The target is a cupin type-2 domain-containing protein.

Target sequence: MGYHHLDPEDLPETEDYPCDRRGISDAAELHTLHAATYEMAPGEQLPRTYHYHQQREELFYVVSGTLRVETPEREFVVPAGDVFVAEPESPHRAFNPADAAESVKVLGVGAPKTDIALPYDADG

Starting minibinder sequence: SPEIKKEVKKTLEENPEIKKIMDDFAKKHGENLSEDELYEIMAQFIENANGDPKKVKEYADLYPDH

Structure prediction before any mutation:
């Protein structure tokens, strides 16, 4: 049994990540849920690469700014207050375009925590 | 799963290059993972790489993907 009140700004930055990522599930030592906050300056992205999961369901809540999400079907434009959901086996790359006027802040959650990312070759 | 852990340990004993990659992964990320979670993740790297050390490293370097 346990409770956590966390300020993501007090959490360590994730090394060599392509945006400012603060690991909530790491700090709270969660076992089922993966959770992090992401802040993307113009040109930055979430995740490390265009990828998919075999079992993990993922949800991204846009706190501020506008998130773009590249997928094989199309690019989605997700404004603040909206949610983007990726089902298992759904390749995606969330990003903030280089010409964006502002940063994008996102709360990302997914389960199961342990389901790894696999790279997706968008060029075929 | 005790079966998953046993299989991973056997693979690491038989494959020094994969063992090095997984030891480095555990050193870097292990404090954020239970032992069961660590072995479950390592099993996925090895299985999806089909035993290829270069692919094991590629997948491990994506972590955390989010």
């Amino acid at each position: 049994m346990g409770y956590h009140h966390l300020d993501p700004e007090d959490l360590p930055e994730t090394e060599d990540y392509p945006c400012d990522r603060r690991g909530i599930s790491d700090a709270a030592e969660l076992h089922t849920l993966h959770a992090a906050t992401y802040e993307m300056a113009p040109g930055e992205q979430l995740p490390r690469t265009y990828h998919y999961h075999q079992q993990r369901e993922e949800l991204f809540y846009v706190v501020s700014g506008t998130l773009r999400v590249e997928t094989p079907e199309r690019e989605f434009v997700v404004p603040a207050g909206d949610v983007f959901v990726a089902e298992p086996e759904s390749p995606h790359r969330a990003f903030n375009p280089a010409d964006a006027a502002e940063s994008v802040k996102v709360l990302g959650v997914g389960a199961p925590k342990t389901d790894i990312a696999l790279p997706y070759d968008a060029d075929g | 799963s005790p079966e998953i852990k046993k299989e991973v340990k056997k693979t690491l004993e038989e494959n020094p290059e994969i063992k090095k990659i997984m030891d480095d992964f555990a050193k870097k990320h292990g404090e954020n993972l239970s032992e069961d979670e660590l072995y479950e993740i390592m099993a996925q790297f090895i299985e999806n790489a089909n035993g290829d050390p270069k692919k094991v490293k590629e997948y491990a370097d994506l972590y955390p993907d989010h």

Every structure and outcome below is a computational prediction, untested in the laboratory.

Problem: The starting binder is the reference, the best design so far. What does the binder triple mutation N32F/E37A/E58N do?

Solution: It is predicted to be deleterious, leaving no reliable binding pose. In the reference, binder N32 rests against target D26, and binder E58 only grazes target P119. Binder E37, in helix 3, hydrogen-bonds to target H31, packs against target T114 and forms a salt bridge with target K113. Alanine cannot make those polar links, but this trial cannot separate the mutations.

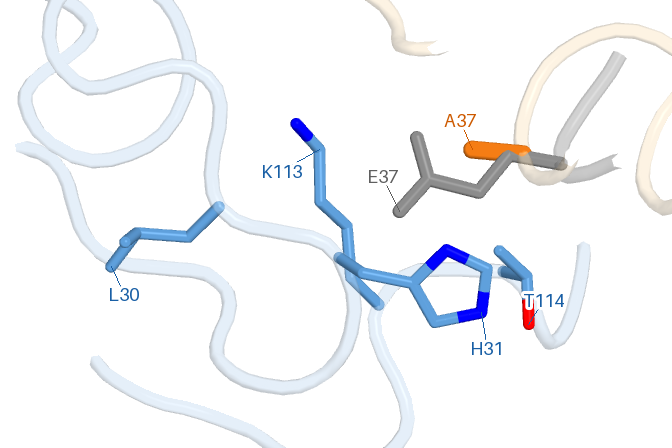
E37A beside target H31, K113 and T114, with the old side chain gray, the new one orange and target residues blue. Here and below, any dashes link polar atoms that lie close in one sampled model; the discussion ignores those that don't recur across predictions.

Problem: How does the binder fare with E37I/D65A?

Solution: The modelled interface deteriorates, and the binder's placement becomes uncertain. D65, in the binder's C-terminal tail, hydrogen-bonds to target H53, though it also lies near the like charge of target E58. Any relief from that repulsion seems insufficient when both acidic side chains go.

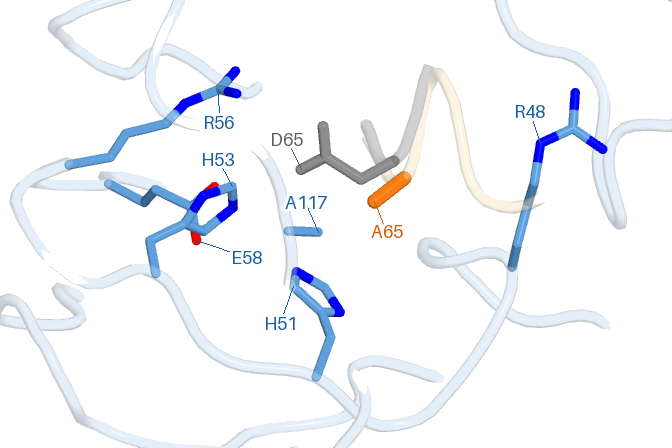
D65A with target H51, H53, E58 and A117.

Problem: What follows from E40L/Q44L/D65E?

Solution: The combination is predicted to be deleterious. Both leucines still pack on the target's T114–I116 loop segment, but cannot make the hydrogen bonds of binder E40 and Q44. Binder E65 finds new hydrogen bonds to target R48, T49 and H51, while losing the one to H53. The polar losses may outweigh the gains.

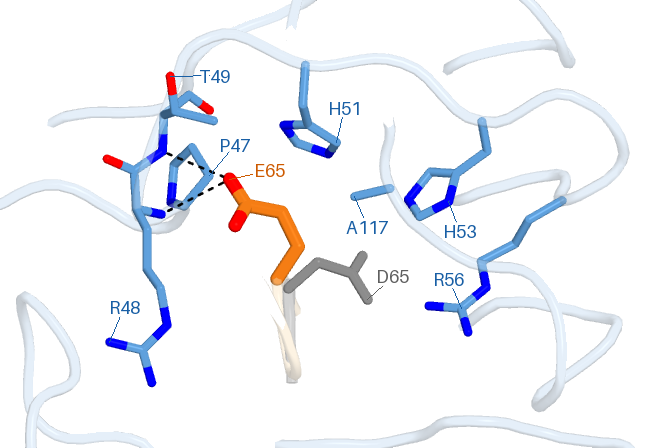
D65E with target R48, T49, H51 and H53.

Problem: What is the effect of E37K?

Solution: The modelled interface deteriorates sharply, with no dependable pose. Lysine puts a positive charge where the binder's glutamate paired with target K113, probably turning attraction into repulsion.

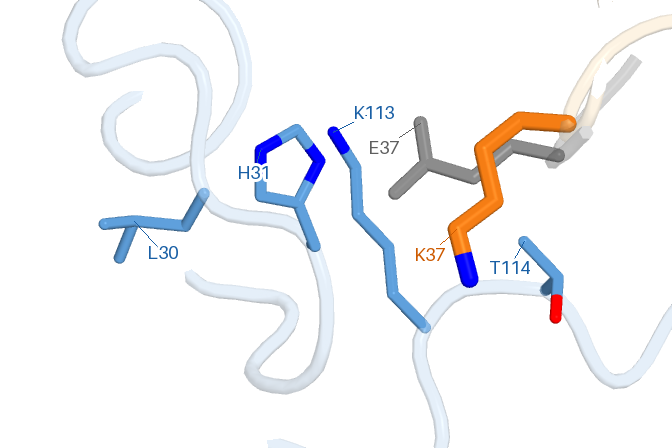
E37K with target H31, K113 and T114.

Problem: How does E37Y compare with the reference?

Solution: It is predicted to be strongly deleterious, and the binder cannot be placed with confidence. Tyrosine can hydrogen-bond, but it is bulky and uncharged, apparently a poor substitute for a carboxylate between target H31 and K113.

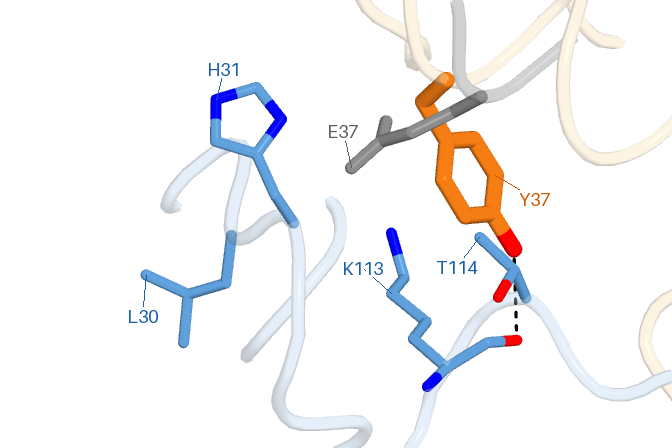
E37Y with target H31, K113 and T114.

Problem: What happens with E40T/D61T/D65K?

Solution: The modelled interface deteriorates and the pose shifts. Binder T40 loses the glutamate's hydrogen bond to target T114, and T61 has no lasting contact. Binder K65 gives up the aspartate's bonds to target Y17 and H53, and its neighbors lose their hold on target R21. The tail appears to be dislodged.

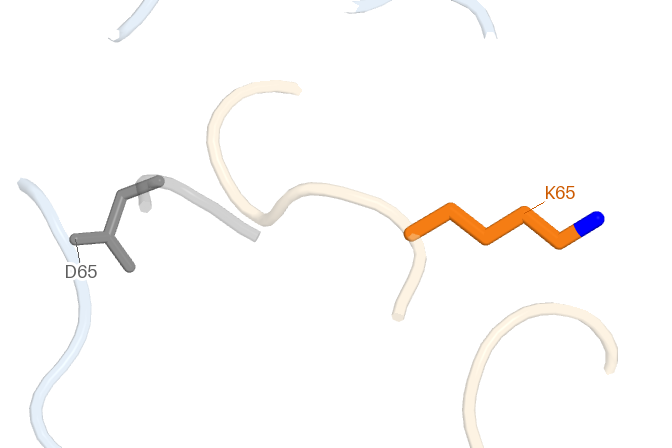
D65K, with the old binder overlaid on the new pose and no target residue near enough to draw.

Problem: What does E37T/D65Y do?

Solution: This pair is predicted to be deleterious and yields no trustworthy pose. Threonine cannot form a salt bridge with target K113, and tyrosine brings a large ring to the aspartate's place near target H53. Either could contribute.

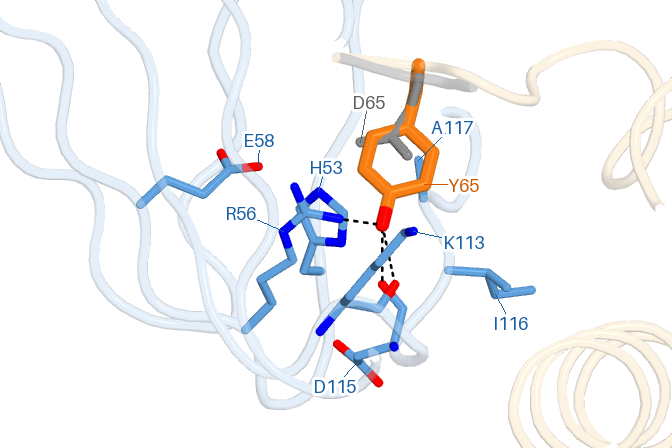
D65Y with target H53, R56, E58 and A117.

Problem: How does the binder respond to P64V?

Solution: The mutation is predicted to be neutral, and the reference stands. The tail proline packs on target T14 and R21, with a backbone hydrogen bond to target R48. Valine packs on target Y17 instead, and binder L62 gains contact with target A117 and L118. The exchanges seem to balance.

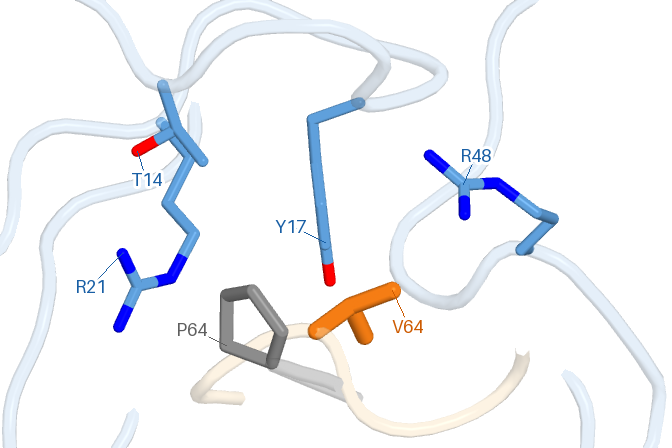
P64V with target T14, Y17, R21 and R48.

Problem: What comes of E37L?

Solution: The modelled interface deteriorates severely, and no convincing pose emerges. Leucine is close to glutamate in size but cannot bond to target H31 or K113, suggesting that filling the space is not enough.

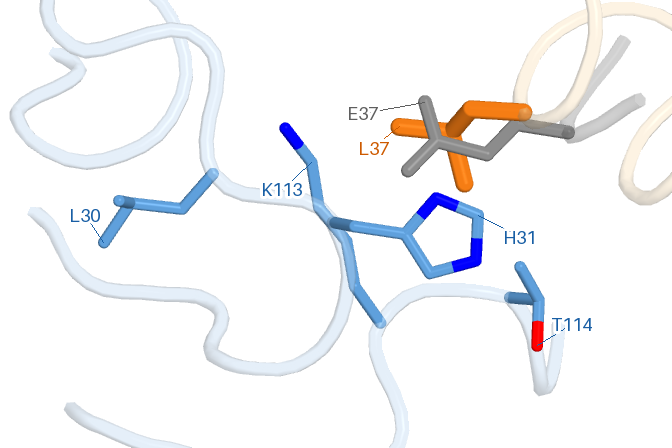
E37L with target H31, K113 and T114.

Problem: What is the result of E37D/F45W?

Solution: It is predicted to be deleterious. Binder D37 keeps the hydrogen bond to target H31, but the shorter acid misses the salt bridge with target K113. Binder W45 packs on target I116 as phenylalanine does, while binder N48 loses its hydrogen bond to target Q54. Shorter reach, added bulk or both may be responsible.

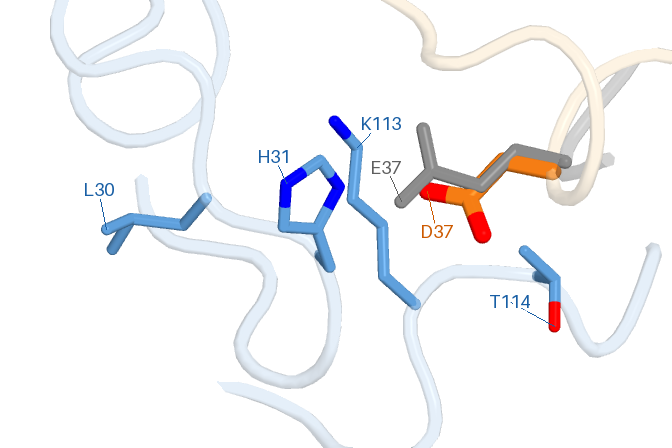
E37D with target H31, K113 and T114.

Problem: How does F45L/Y63W/P64Y fare?

Solution: The modelled interface improves, and this design becomes the reference. Binder L45 maintains the packing on target I116. At the end of binder helix 4, Y63 merely brushed target R48, whereas W63 packs on target I116 and forms a backbone hydrogen bond with target A117. Binder Y64 spreads across target Y17, R21, H34 and R48, and binder D65 gains a salt bridge with that arginine. Broader packing plausibly helps, though no single mutation can be credited.

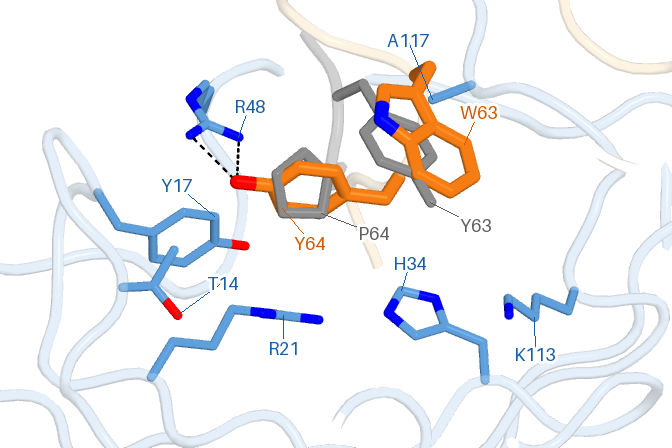
P64Y and Y63W with target Y17, R21, H34, R48 and A117.

Problem: What does Y64D/D65M/H66Y do to this reference?

Solution: It is predicted to be highly deleterious. Binder D64 loses the ring's packing, and M65 loses the aspartate's bonds to target R48 and T49. Binder H66 nestles against the target's strands at H34, Y38, E58 and F60, but Y66 only skims this pocket, perhaps because it is too large.

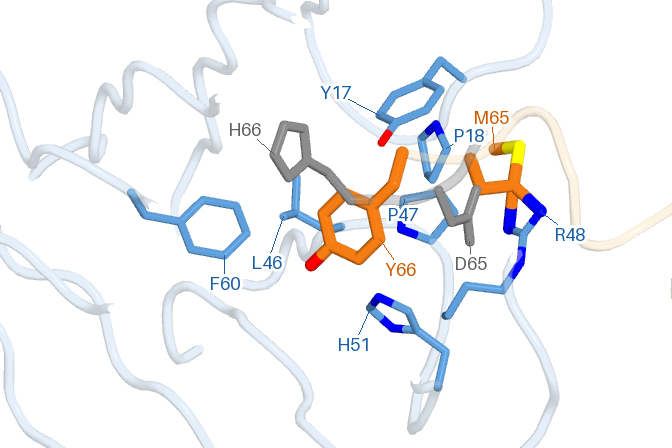
H66Y and D65M with target P47, R48, H51 and F60.

Problem: What is the effect of E40L/L45V/Y59F?

Solution: The modelled interface deteriorates. Binder V45 still meets target I116, and F59 still packs on target L118 and P119. However, binder L40 cannot hydrogen-bond to target T114, and binder W63 loses its backbone bond to target A117. These polar losses are a possible cause.

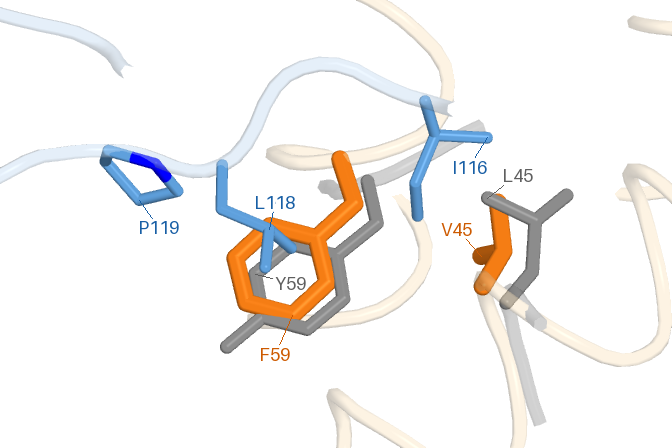
Y59F and L45V with target I116, L118 and P119.

Problem: What happens with L45R?

Solution: A large deleterious effect is predicted, with the pose left unresolved. The binder's leucine lies against target I116, a hydrophobic contact that probably accommodates a long, charged side chain poorly.

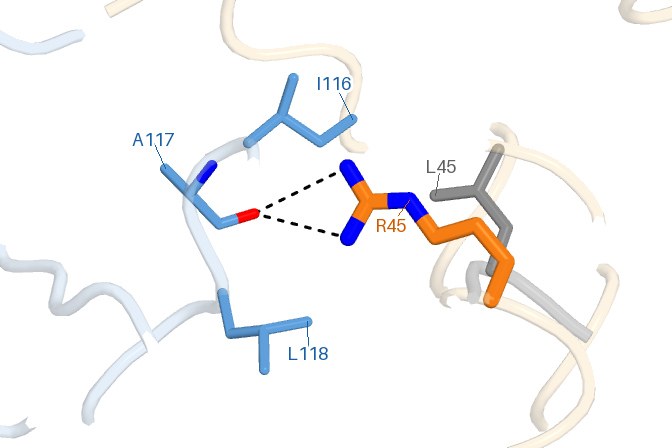
L45R with target I116, A117 and L118.

Problem: How does H66Q compare with the reference?

Solution: It is predicted to be beneficial and is carried forward. Glutamine keeps most of the histidine's pocket packing and its hydrogen bonds to target Y38 and H51, while its backbone gains one to target H92. A flexible amide may fit this partly polar pocket more easily than a rigid ring.

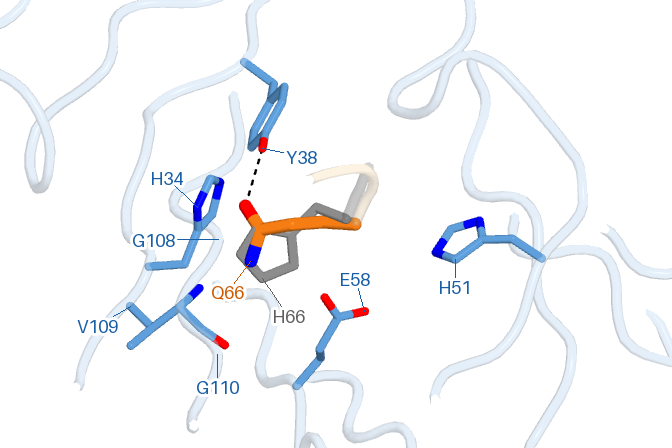
H66Q with target H34, Y38, H51 and E58.

Problem: What follows from Q44R/Y64L?

Solution: The modelled interface improves, making this the new reference. Like the glutamine, binder R44 packs on target I116 and bonds to the backbone of target T114. It trades the bond to the I116 backbone for a salt bridge with target D115 and a hydrogen bond to target Q55. Binder L64 retains target Y17 and R21 but gives up H34 and R48. The new charge pair is a plausible benefit, although the mutations are not tested separately.

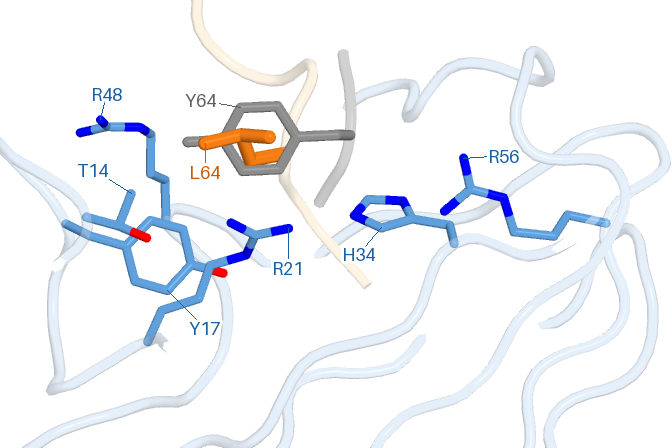
Y64L with target Y17, R21, H34 and R48.

Problem: How does the binder fare with L45F/Y59G/Q66V?

Solution: The modelled interface deteriorates markedly. Binder F45 still touches target I116, but glycine removes the ring that covered target L118 and P119 and may also weaken binder helix 4. Binder V66 stays in the pocket without the glutamine's hydrogen bonds to target H34 and Y38.

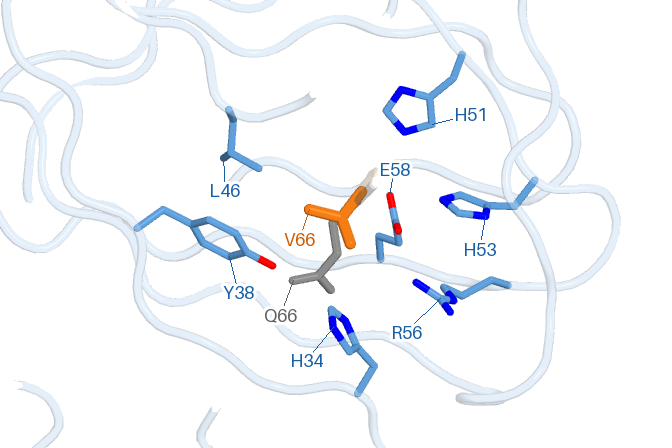
Q66V with target H34, Y38, L46 and H51.

Problem: What does N32H/L45Q/D65A do?

Solution: It is predicted to be strongly deleterious. Binder H32 preserves the asparagine's contacts with target D26 and K113. Binder Q45 sets a polar group against target I116, and A65 loses the hydrogen bonds to the backbone of target R48 and T49. These latter mutations are the likelier causes.

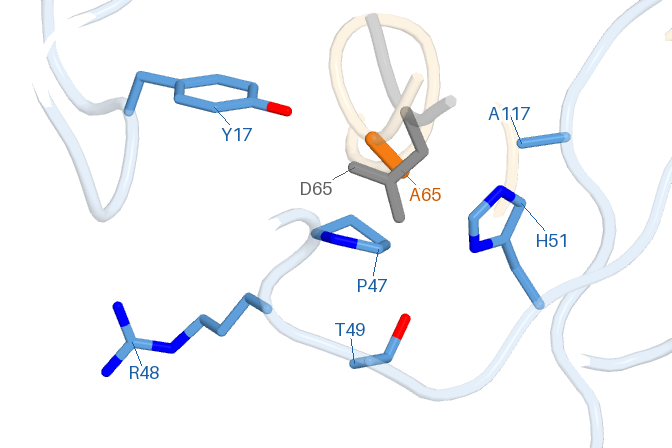
D65A with target P47, R48, T49 and H51.

The best design overall carries Q44R/F45L/Y63W/P64L/H66Q and is predicted to be far better than the start, with a confidently modelled interface.

Final sequence: SPEIKKEVKKTLEENPEIKKIMDDFAKKHGENLSEDELYEIMARLIENANGDPKKVKEYADLWLDQ

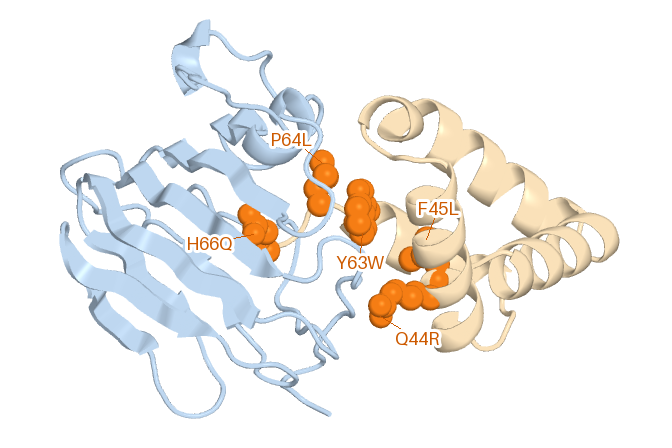
The final complex, with the target pale blue, the binder pale orange and side chains that differ from the start as orange spheres.

The predictions favor a binder that holds the target's K113–P119 loop with both polar and hydrophobic contacts. On the polar side, they favor glutamate at binder position 37 for target H31 and K113, glutamate at 40 for target T114, and arginine at 44 for target D115 and Q55. On the hydrophobic side, they favor leucine at binder position 45 and tryptophan at 63 against target I116, with an aromatic ring at 59 over target L118 and P119.

In the binder's tail, position 64 tolerates several side chains, with leucine against target Y17 and R21 in the best design. Aspartate is favored at 65, bonding to the backbone of target R48 and T49, and glutamine at 66, in the pocket lined by target H34, Y38, E58 and F60.

The clearest things to avoid are a positive or bulky uncharged side chain at binder position 37 and arginine at 45. The predictions also disfavor replacing binder E40 or D65, removing the ring at 59, and tyrosine or valine at 66, though that evidence comes only from combined mutations.